Scientist: How does a small protein cover a site that combines greasy helical surfaces, charged side chains and a strand's hydrogen-bonding edge? Our target is an HK97 gp10 family phage protein.

Target: MYQIEIKGFAEFSRNLERAGGELEKKLNVAINKSISEISRNAKLKTPVRSGNLVKGYRTKYGNLEGVLANIVIYAPYVEYGTKRFSGRFYLKKGIELSMGKIESHFSKALDDVVVRISQL

Starting 70-residue minibinder: MPEAHLLEPEPSPNRVSDRVRYVRYIDEDGRVVEAYAIYLGGGLWAIILVVDPDGRAPEVRIRAVRFRRR

This is the structural model for those sequences.
């Protein structure tokens, strides 16, 4: 069944290729919104006891790429854990909690491209 | 638009949604990476992953990429 879904999306992809610049614009918006959603949920899962960890989040964006980083030096030890304590995985949980909204942001972007092309 | 190659046959869905998977692919530097992926159609995917170069600053990255069938 997976191949059947790909064939249906192949026609959709040809329309996207024709809309190249609009597609990139809408995908960049979806990436921005998705990073914001992940940031929100990651902060909810970030241990508050440390105090400074939640303040370490930074974002940056490129074309078709978005990045959420935590610049606090000990952030990796809290995310992944050490031999002495289990990892908190606040970034991974943030992604997982955000997945529904992320899907919605990208679906919205694709819908908006289709609408935009129909108006040109 | 960035392009990438899947290393494995189309992976089974890891979630109830058919659009979301956990995938392995070769990035533009030739490295094998693992990520959550959302299929957008026409070979286009949104890739979401946590990377941690040198174990010092974990990052979430989202990229839109096209996987080629080979």
């Amino acid at each position: 069944m997976y191949q059947i879904e790909i064939k249906g999306f192949a026609e959709f992809s040809r329309n996207l290729e024709r809309a190249g610049g609009e597609l990139e614009k809408k995908l960049n918006v979806a990436i921005n919104k998705s990073i914001s959603e992940i940031s929100r949920n990651a902060k909810l899962k970030t241990p508050v006891r440390s105090g400074n960890l939640v303040k370490g989040y930074r974002t940056k964006y490129g074309n078709l790429e978005g990045v959420l980083a935590n610049i606090v030096i000990y952030a990796p030890y809290v995310e992944y854990g050490t031999k002495r304590f289990s990892g908190r995985f606040y970034l991974k949980k943030g992604i997982e909690l955000s997945m529904g909204k992320i899907e919605s942001h990208f679906s919205k972007a694709l819908d908006d491209v289709v609408v935009r092309i129909s108006q040109l | 638009m960035p392009e990438a190659h899947l290393l494995e046959p189309e992976p089974s869905p890891n979630r109830v949604s058919d659009r979301v998977r956990y995938v392995r692919y070769i990035d533009e530097d030739g490295r094998v990476v693992e990520a959550y992926a959302i299929y957008l159609g026409g070979g286009l995917w949104a890739i979401i992953l946590v990377v941690d170069p040198d174990g010092r600053a974990p990052e979430v990255r989202i990229r839109a990429v096209r996987f080629r069938r080979r």

Colleague: The binder pairs its fourth strand with that edge and lays its sheet against the helices. All structures and binding outcomes here are computed predictions, not measurements. Each variant builds on the best design so far, the baseline.

Scientist: What does E10W+A46Q do? Binder E10 has no stable contact, and A46 touches target F106.

Colleague: Predicted binding is essentially unchanged, so the baseline stays. Tryptophan finds no partner, while glutamine still meets F106, perhaps accommodated by the binder's shifted position.

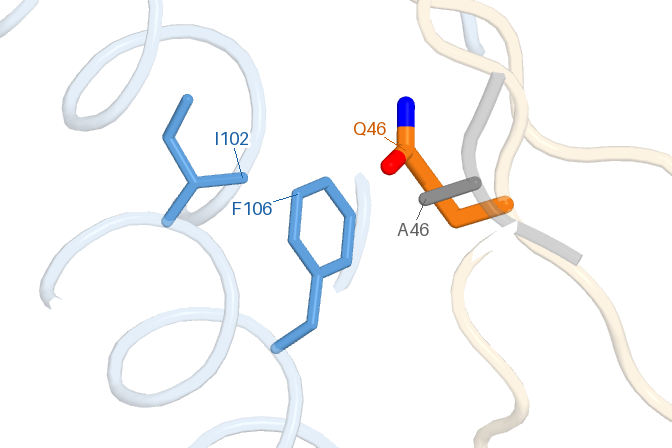
A46Q beside target I102 and F106, with the old side chain gray, the new orange and target residues blue. The close-ups each come from a single predicted structure, whose polar contacts are dashed; the description keeps to bonds found in a majority of the models.

Scientist: And D52L+V60N? Binder D52 touches target Y80, while V60, on the fourth strand, sits against target I38, L91 and I95.

Colleague: This is predicted to impair binding. Leucine only grazes Y80. Asparagine keeps valine's contacts, but plausibly pays for placing a polar amide among hydrocarbons.

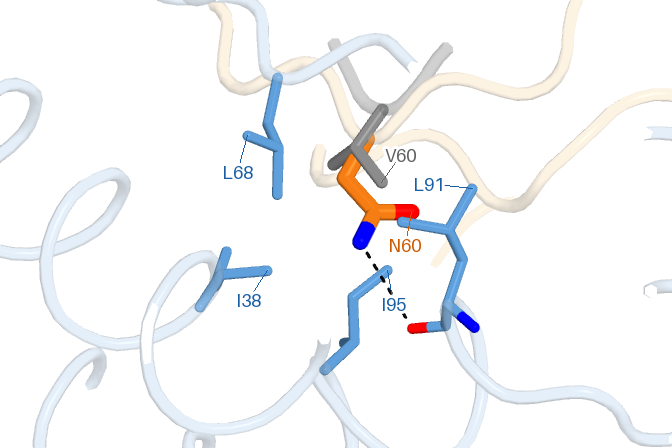
V60N with target I38, L68, L91 and I95.

Scientist: What about N14Y+R56P, in the loops? Binder N14 has no lasting contact, and R56 brushes target I73 and P76.

Colleague: This is predicted to improve binding and becomes the baseline. Tyrosine lies against target E96 and M99 and hydrogen-bonds to E96, while proline skims P76. The new anchor may explain it, though proline could also stiffen its loop.

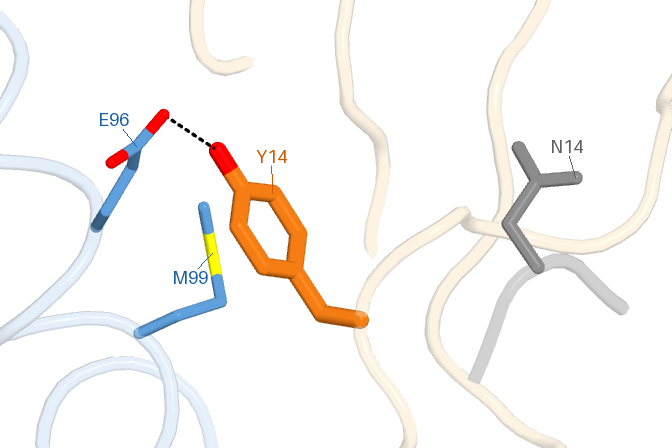
N14Y near target E96 and M99, with the old binder overlaid on the new pose.

Scientist: Consider M1F+R61Y. Binder M1 touches target L64; R61 rests on target V67 and forms a salt bridge with E65.

Colleague: The pair is computed to be unfavorable. Phenylalanine adds target L23 and L27, and tyrosine retains the packing, but losing the charge pair may outweigh that.

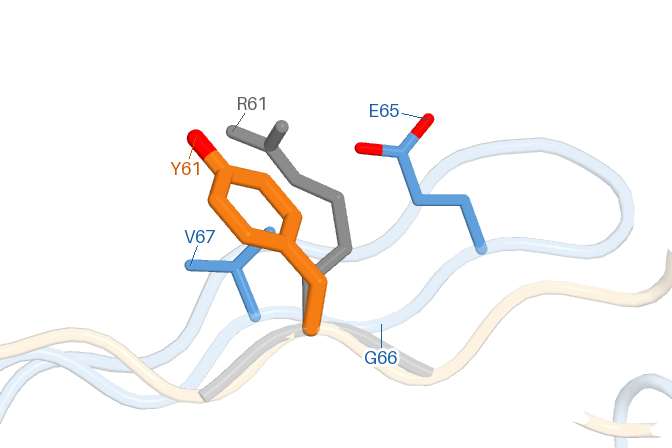
R61Y with target E65, G66 and V67.

Scientist: How about P2E+E59D? Binder P2 grazes target L64, and fourth-strand E59 lies across target V67 and A69.

Colleague: That is a far poorer predicted binder. The new glutamate has no stable partner, and aspartate keeps both neighbors, but the binder shifts. Aspartate's shorter reach and weaker preference for strands may unsettle the paired edge.

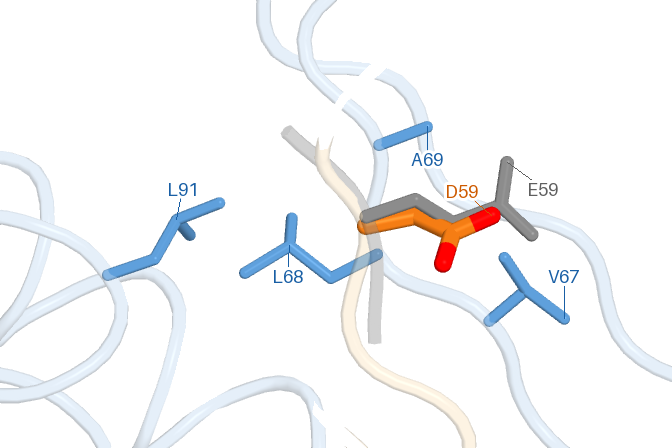
E59D with target V67, L68, A69 and L91.

Scientist: And G42D+I62L? Binder loop residue G42 skims target F9, F12 and L16; fourth-strand I62 nestles among target I31, S34, I35 and F106.

Colleague: The calculation disfavors it. Aspartate contacts F9 and hydrogen-bonds to target S13, but leucine loses S34. Its different branching may suit this pocket less well.

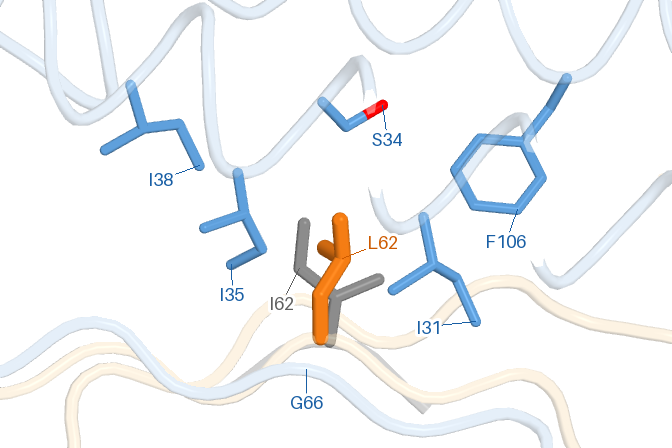
I62L with target I31, S34, I35, I38, G66 and F106.

Scientist: What of G41I+G42V? Both binder glycines lightly touch target F12 and L16.

Colleague: This is expected to hurt. Isoleucine reaches target L110, while valine holds no contact. Two branched residues may strain the turn leaving the second strand.

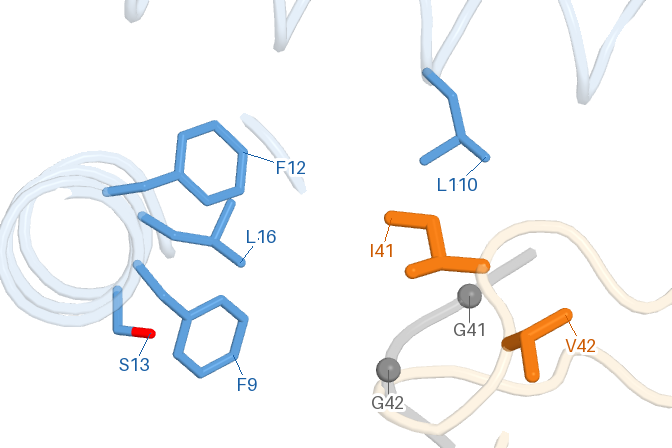
G41I+G42V with target F9, F12, S13, L16 and L110.

Scientist: Take Y14N+A64L. Binder Y14 engages target E96 and M99, and fourth-strand A64 makes a backbone hydrogen bond with target L64.

Colleague: This variant is a poorer predicted binder. Asparagine gives up the loop's contacts, and leucine gains target L27 but loses the backbone bond. Either loss could be responsible.

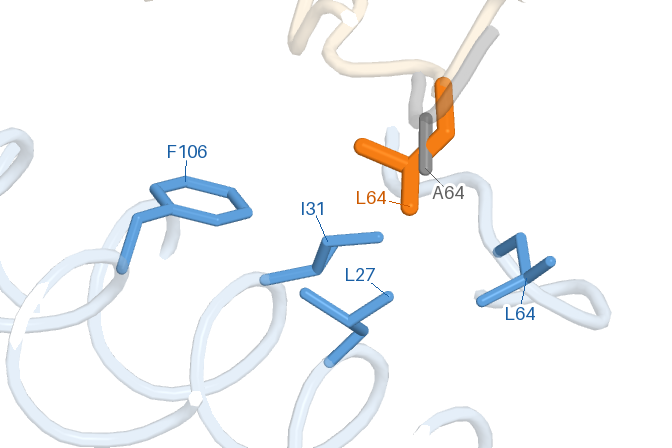
A64L with target L27, I31, L64 and F106.

Scientist: And I62T+A64L? Binder I62 fills the pocket around target I31 and F106, while the two backbones pair with target G66 and L64.

Colleague: It is predicted to impair binding severely. No reliable bound arrangement emerges, so there are no contacts to interpret. Smaller, polar threonine may leave the pocket underfilled.

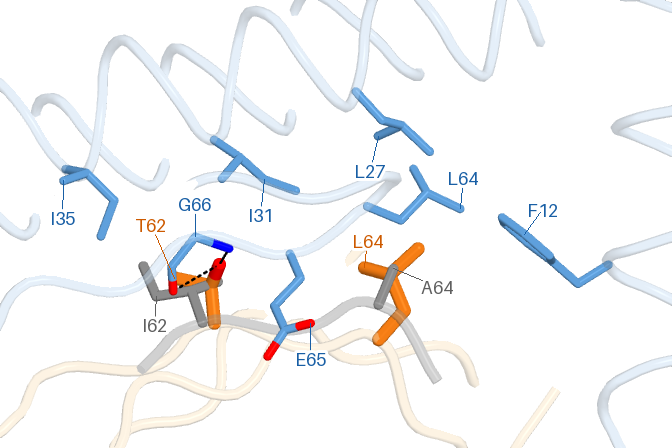
I62T+A64L with target F12, L27, I31, I35, L64, E65 and G66.

Scientist: What about L40I+A64L? Binder L40, on the second strand, touches target F106 and L110, and A64 pairs with target L64.

Colleague: That is computed to be unfavorable. Both new side chains reach target L27, but the backbone bond disappears and binder I62 loses F106. Added bulk may pry the strand's end away.

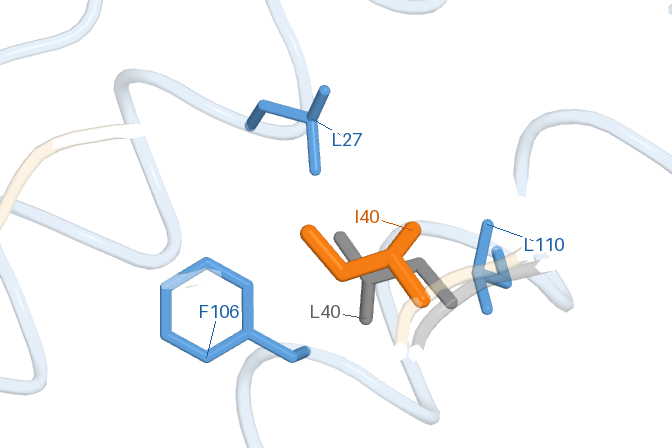
L40I with target L27, F106 and L110.

Scientist: How does Y39P+G42D fare? Binder Y39, on the second strand, and G42 both just brush the region around target F9.

Colleague: The calculation favors it, making it the baseline. Neither new residue holds a target contact, although binder M1 gains target L23 and E24, including a hydrogen bond. Contacts at the substituted positions don't explain the result; a reshaped turn might.

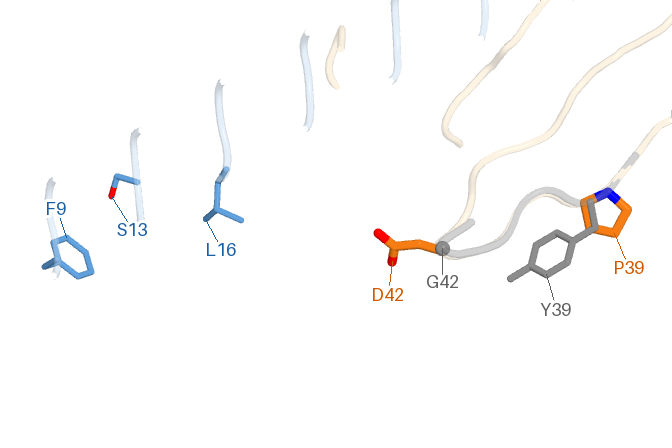
Y39P+G42D with target F9, S13 and L16.

Scientist: And I48V+V50L, on the third strand? Binder I48 touches target M99, and V50 scarcely reaches target I95.

Colleague: This is expected to hurt. Valine keeps M99 and leucine gains target L91, K92 and I95, but binder M1 loses target E24. Trimming position 48 may cost more than leucine returns.

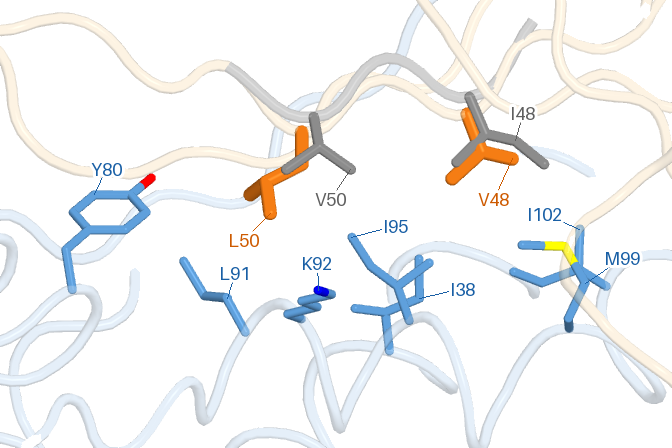
I48V+V50L with target I38, Y80, L91, K92, I95, M99 and I102.

Scientist: What about I48V+A64I? Binder I48 meets target M99, while A64 touches target L27 and pairs with L64.

Colleague: It is disfavored by the calculation. Valine loses M99. Isoleucine reaches target I31 and F106 but forfeits the backbone bond, again suggesting that bulk here disrupts pairing.

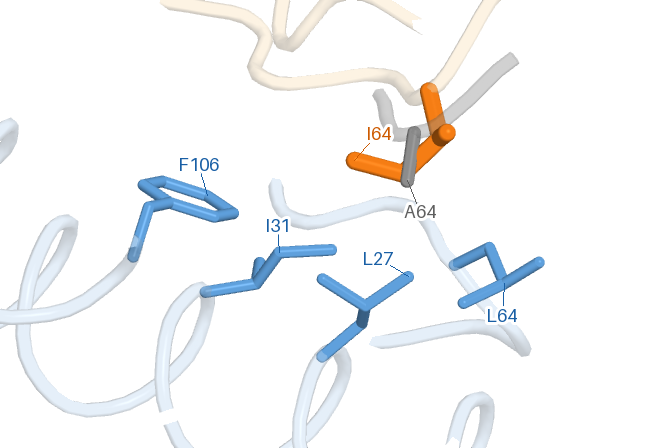
A64I with target L27, I31, L64 and F106.

Scientist: Consider P9E+V60Y. Binder loop residue P9 has no regular partner; V60 contacts target I38, L68 and I95.

Colleague: This is computed to be strongly unfavorable. Glutamate stays unengaged. Tyrosine keeps the backbone bond to L68 and meets target L91 and I95, but binder P58 loses its bond to target N70. The ring is probably too large.

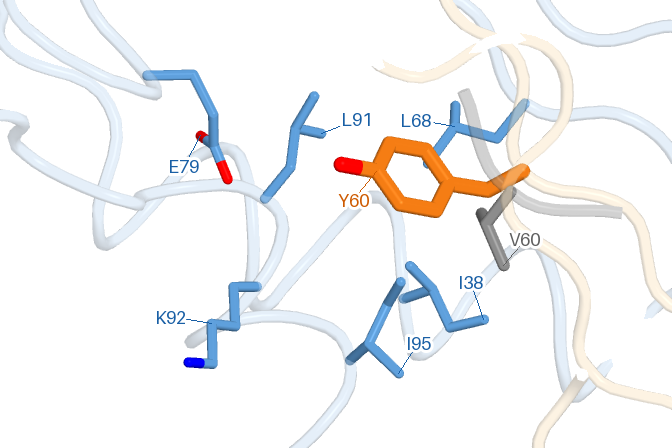
V60Y with target I38, L68, E79, L91, K92 and I95.

Scientist: And V20I+A46L? Binder loop residue V20 touches target M99 and E103, and third-strand A46 faces target F106.

Colleague: That is expected to hurt considerably. Both keep their partners and leucine adds target I31, yet the binder shifts and its M1 loses target L23 and E24. The extra volume may act as a wedge.

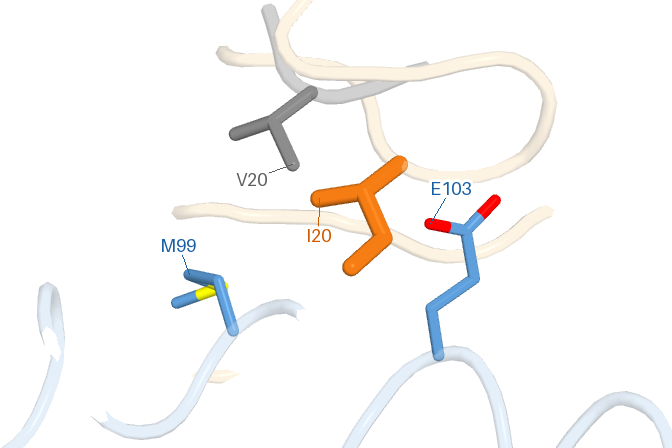
V20I with target M99 and E103.

Scientist: What of V50L+V51S? Binder V50 grazes target I95, and V51, in the following loop, grazes target Y80.

Colleague: This is a better predicted binder and becomes the baseline. Leucine covers target L91, K92 and I95, while serine hydrogen-bonds to Y80 through backbone and side chain. Leucine makes the same contacts alongside I48V, so keeping I48, adding serine, or both likely makes the difference.

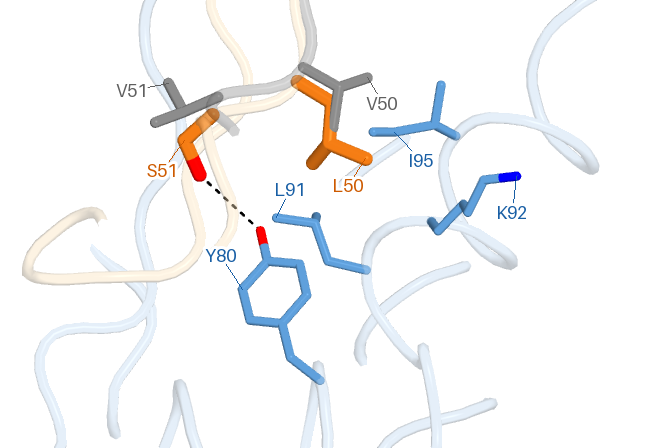
V50L+V51S with target Y80, L91, K92 and I95.

Scientist: How about A46H+E59R? Binder A46 rests on target F106, and E59 on target V67 and A69.

Colleague: It is predicted to impair binding greatly. Histidine loses F106, arginine loses V67, and binder I48 and L50 shed contacts. A rigid ring may unseat the sheet, though the charge reversal could also matter.

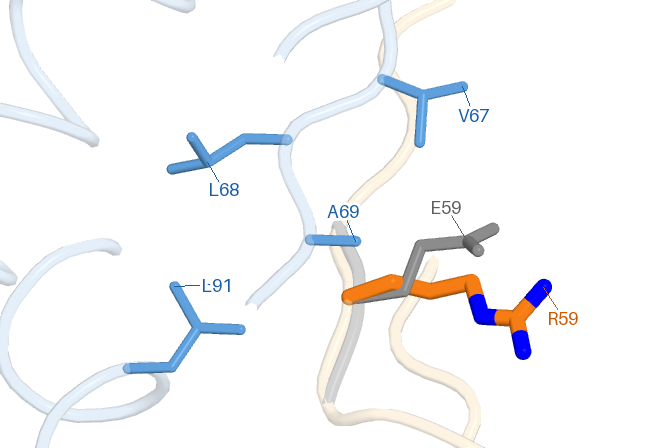
E59R with target V67, L68, A69 and L91.

Scientist: And G55S+P58N, in a loop? Binder G55 skims target P76; P58 pairs with target N70 and touches A75, P76 and E79.

Colleague: The calculation is about neutral, so the baseline stands. Serine still only skims P76. Asparagine keeps proline's contacts and hydrogen-bonds to target Y90, but binder S51 loses its side-chain bond to Y80, perhaps an even trade.

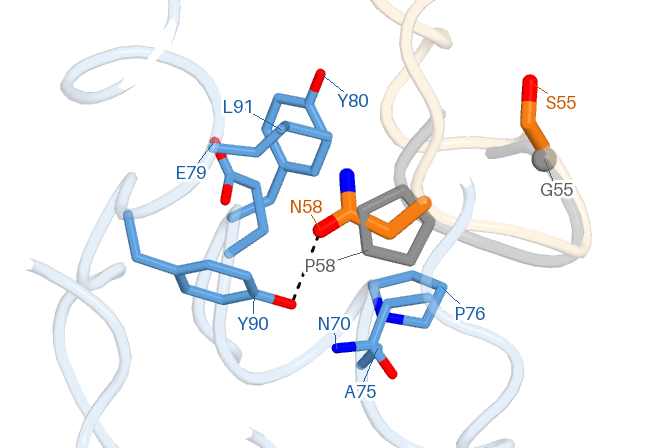
G55S+P58N with target N70, A75, P76, E79, Y80, Y90 and L91.

Scientist: Which design comes out best overall?

Colleague: The one carrying N14Y+Y39P+G42D+V50L+V51S+R56P, a far better predicted binder than the start, with a confidently modelled interface.

Its sequence: MPEAHLLEPEPSPYRVSDRVRYVRYIDEDGRVVEAYAIPLGDGLWAIILLSDPDGPAPEVRIRAVRFRRR

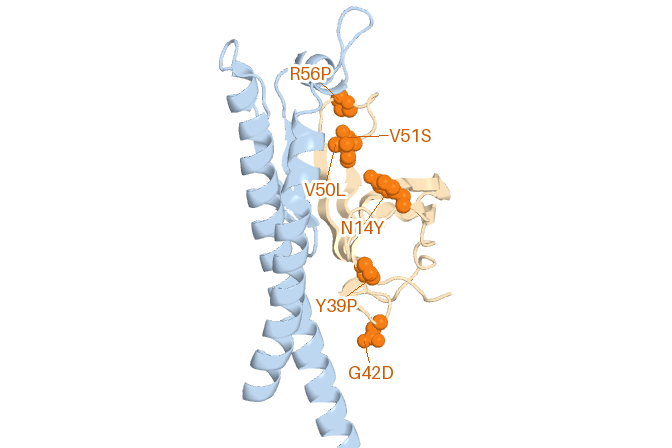
The final complex, with the target pale blue, the binder pale orange and side chains that differ from the start as orange spheres.

Scientist: So what does this target want from a binder?

Colleague: The substitutions come in pairs, so individual preferences are inferred. The predictions favor an intact strand pairing, with binder positions 58, 60, 62 and 64 bonded to the backbone of target N70, L68, G66 and L64. Along that binder strand they prefer compact, nonpolar valine at 60, isoleucine at 62 and small alanine at 64, with glutamate at 59 and arginine at 61, the latter facing target E65.

Against the helices, they favor fitted hydrophobic side chains: binder L40 and A46 by target F106, I48 by M99, and L50 by L91 and I95. At the rim, the favored designs offer hydroxyl groups, serine at 51 for target Y80 and tyrosine at 14, although that tyrosine's contacts are absent from the final model.

The predictions argue against polar residues at 60 or 62, a ring at 60, bulk at 64 and shortening 48. Position 46 tolerates glutamine, but variants with leucine or histidine there fare badly. Extra contacts are not expected to help when they cost the backbone pairing.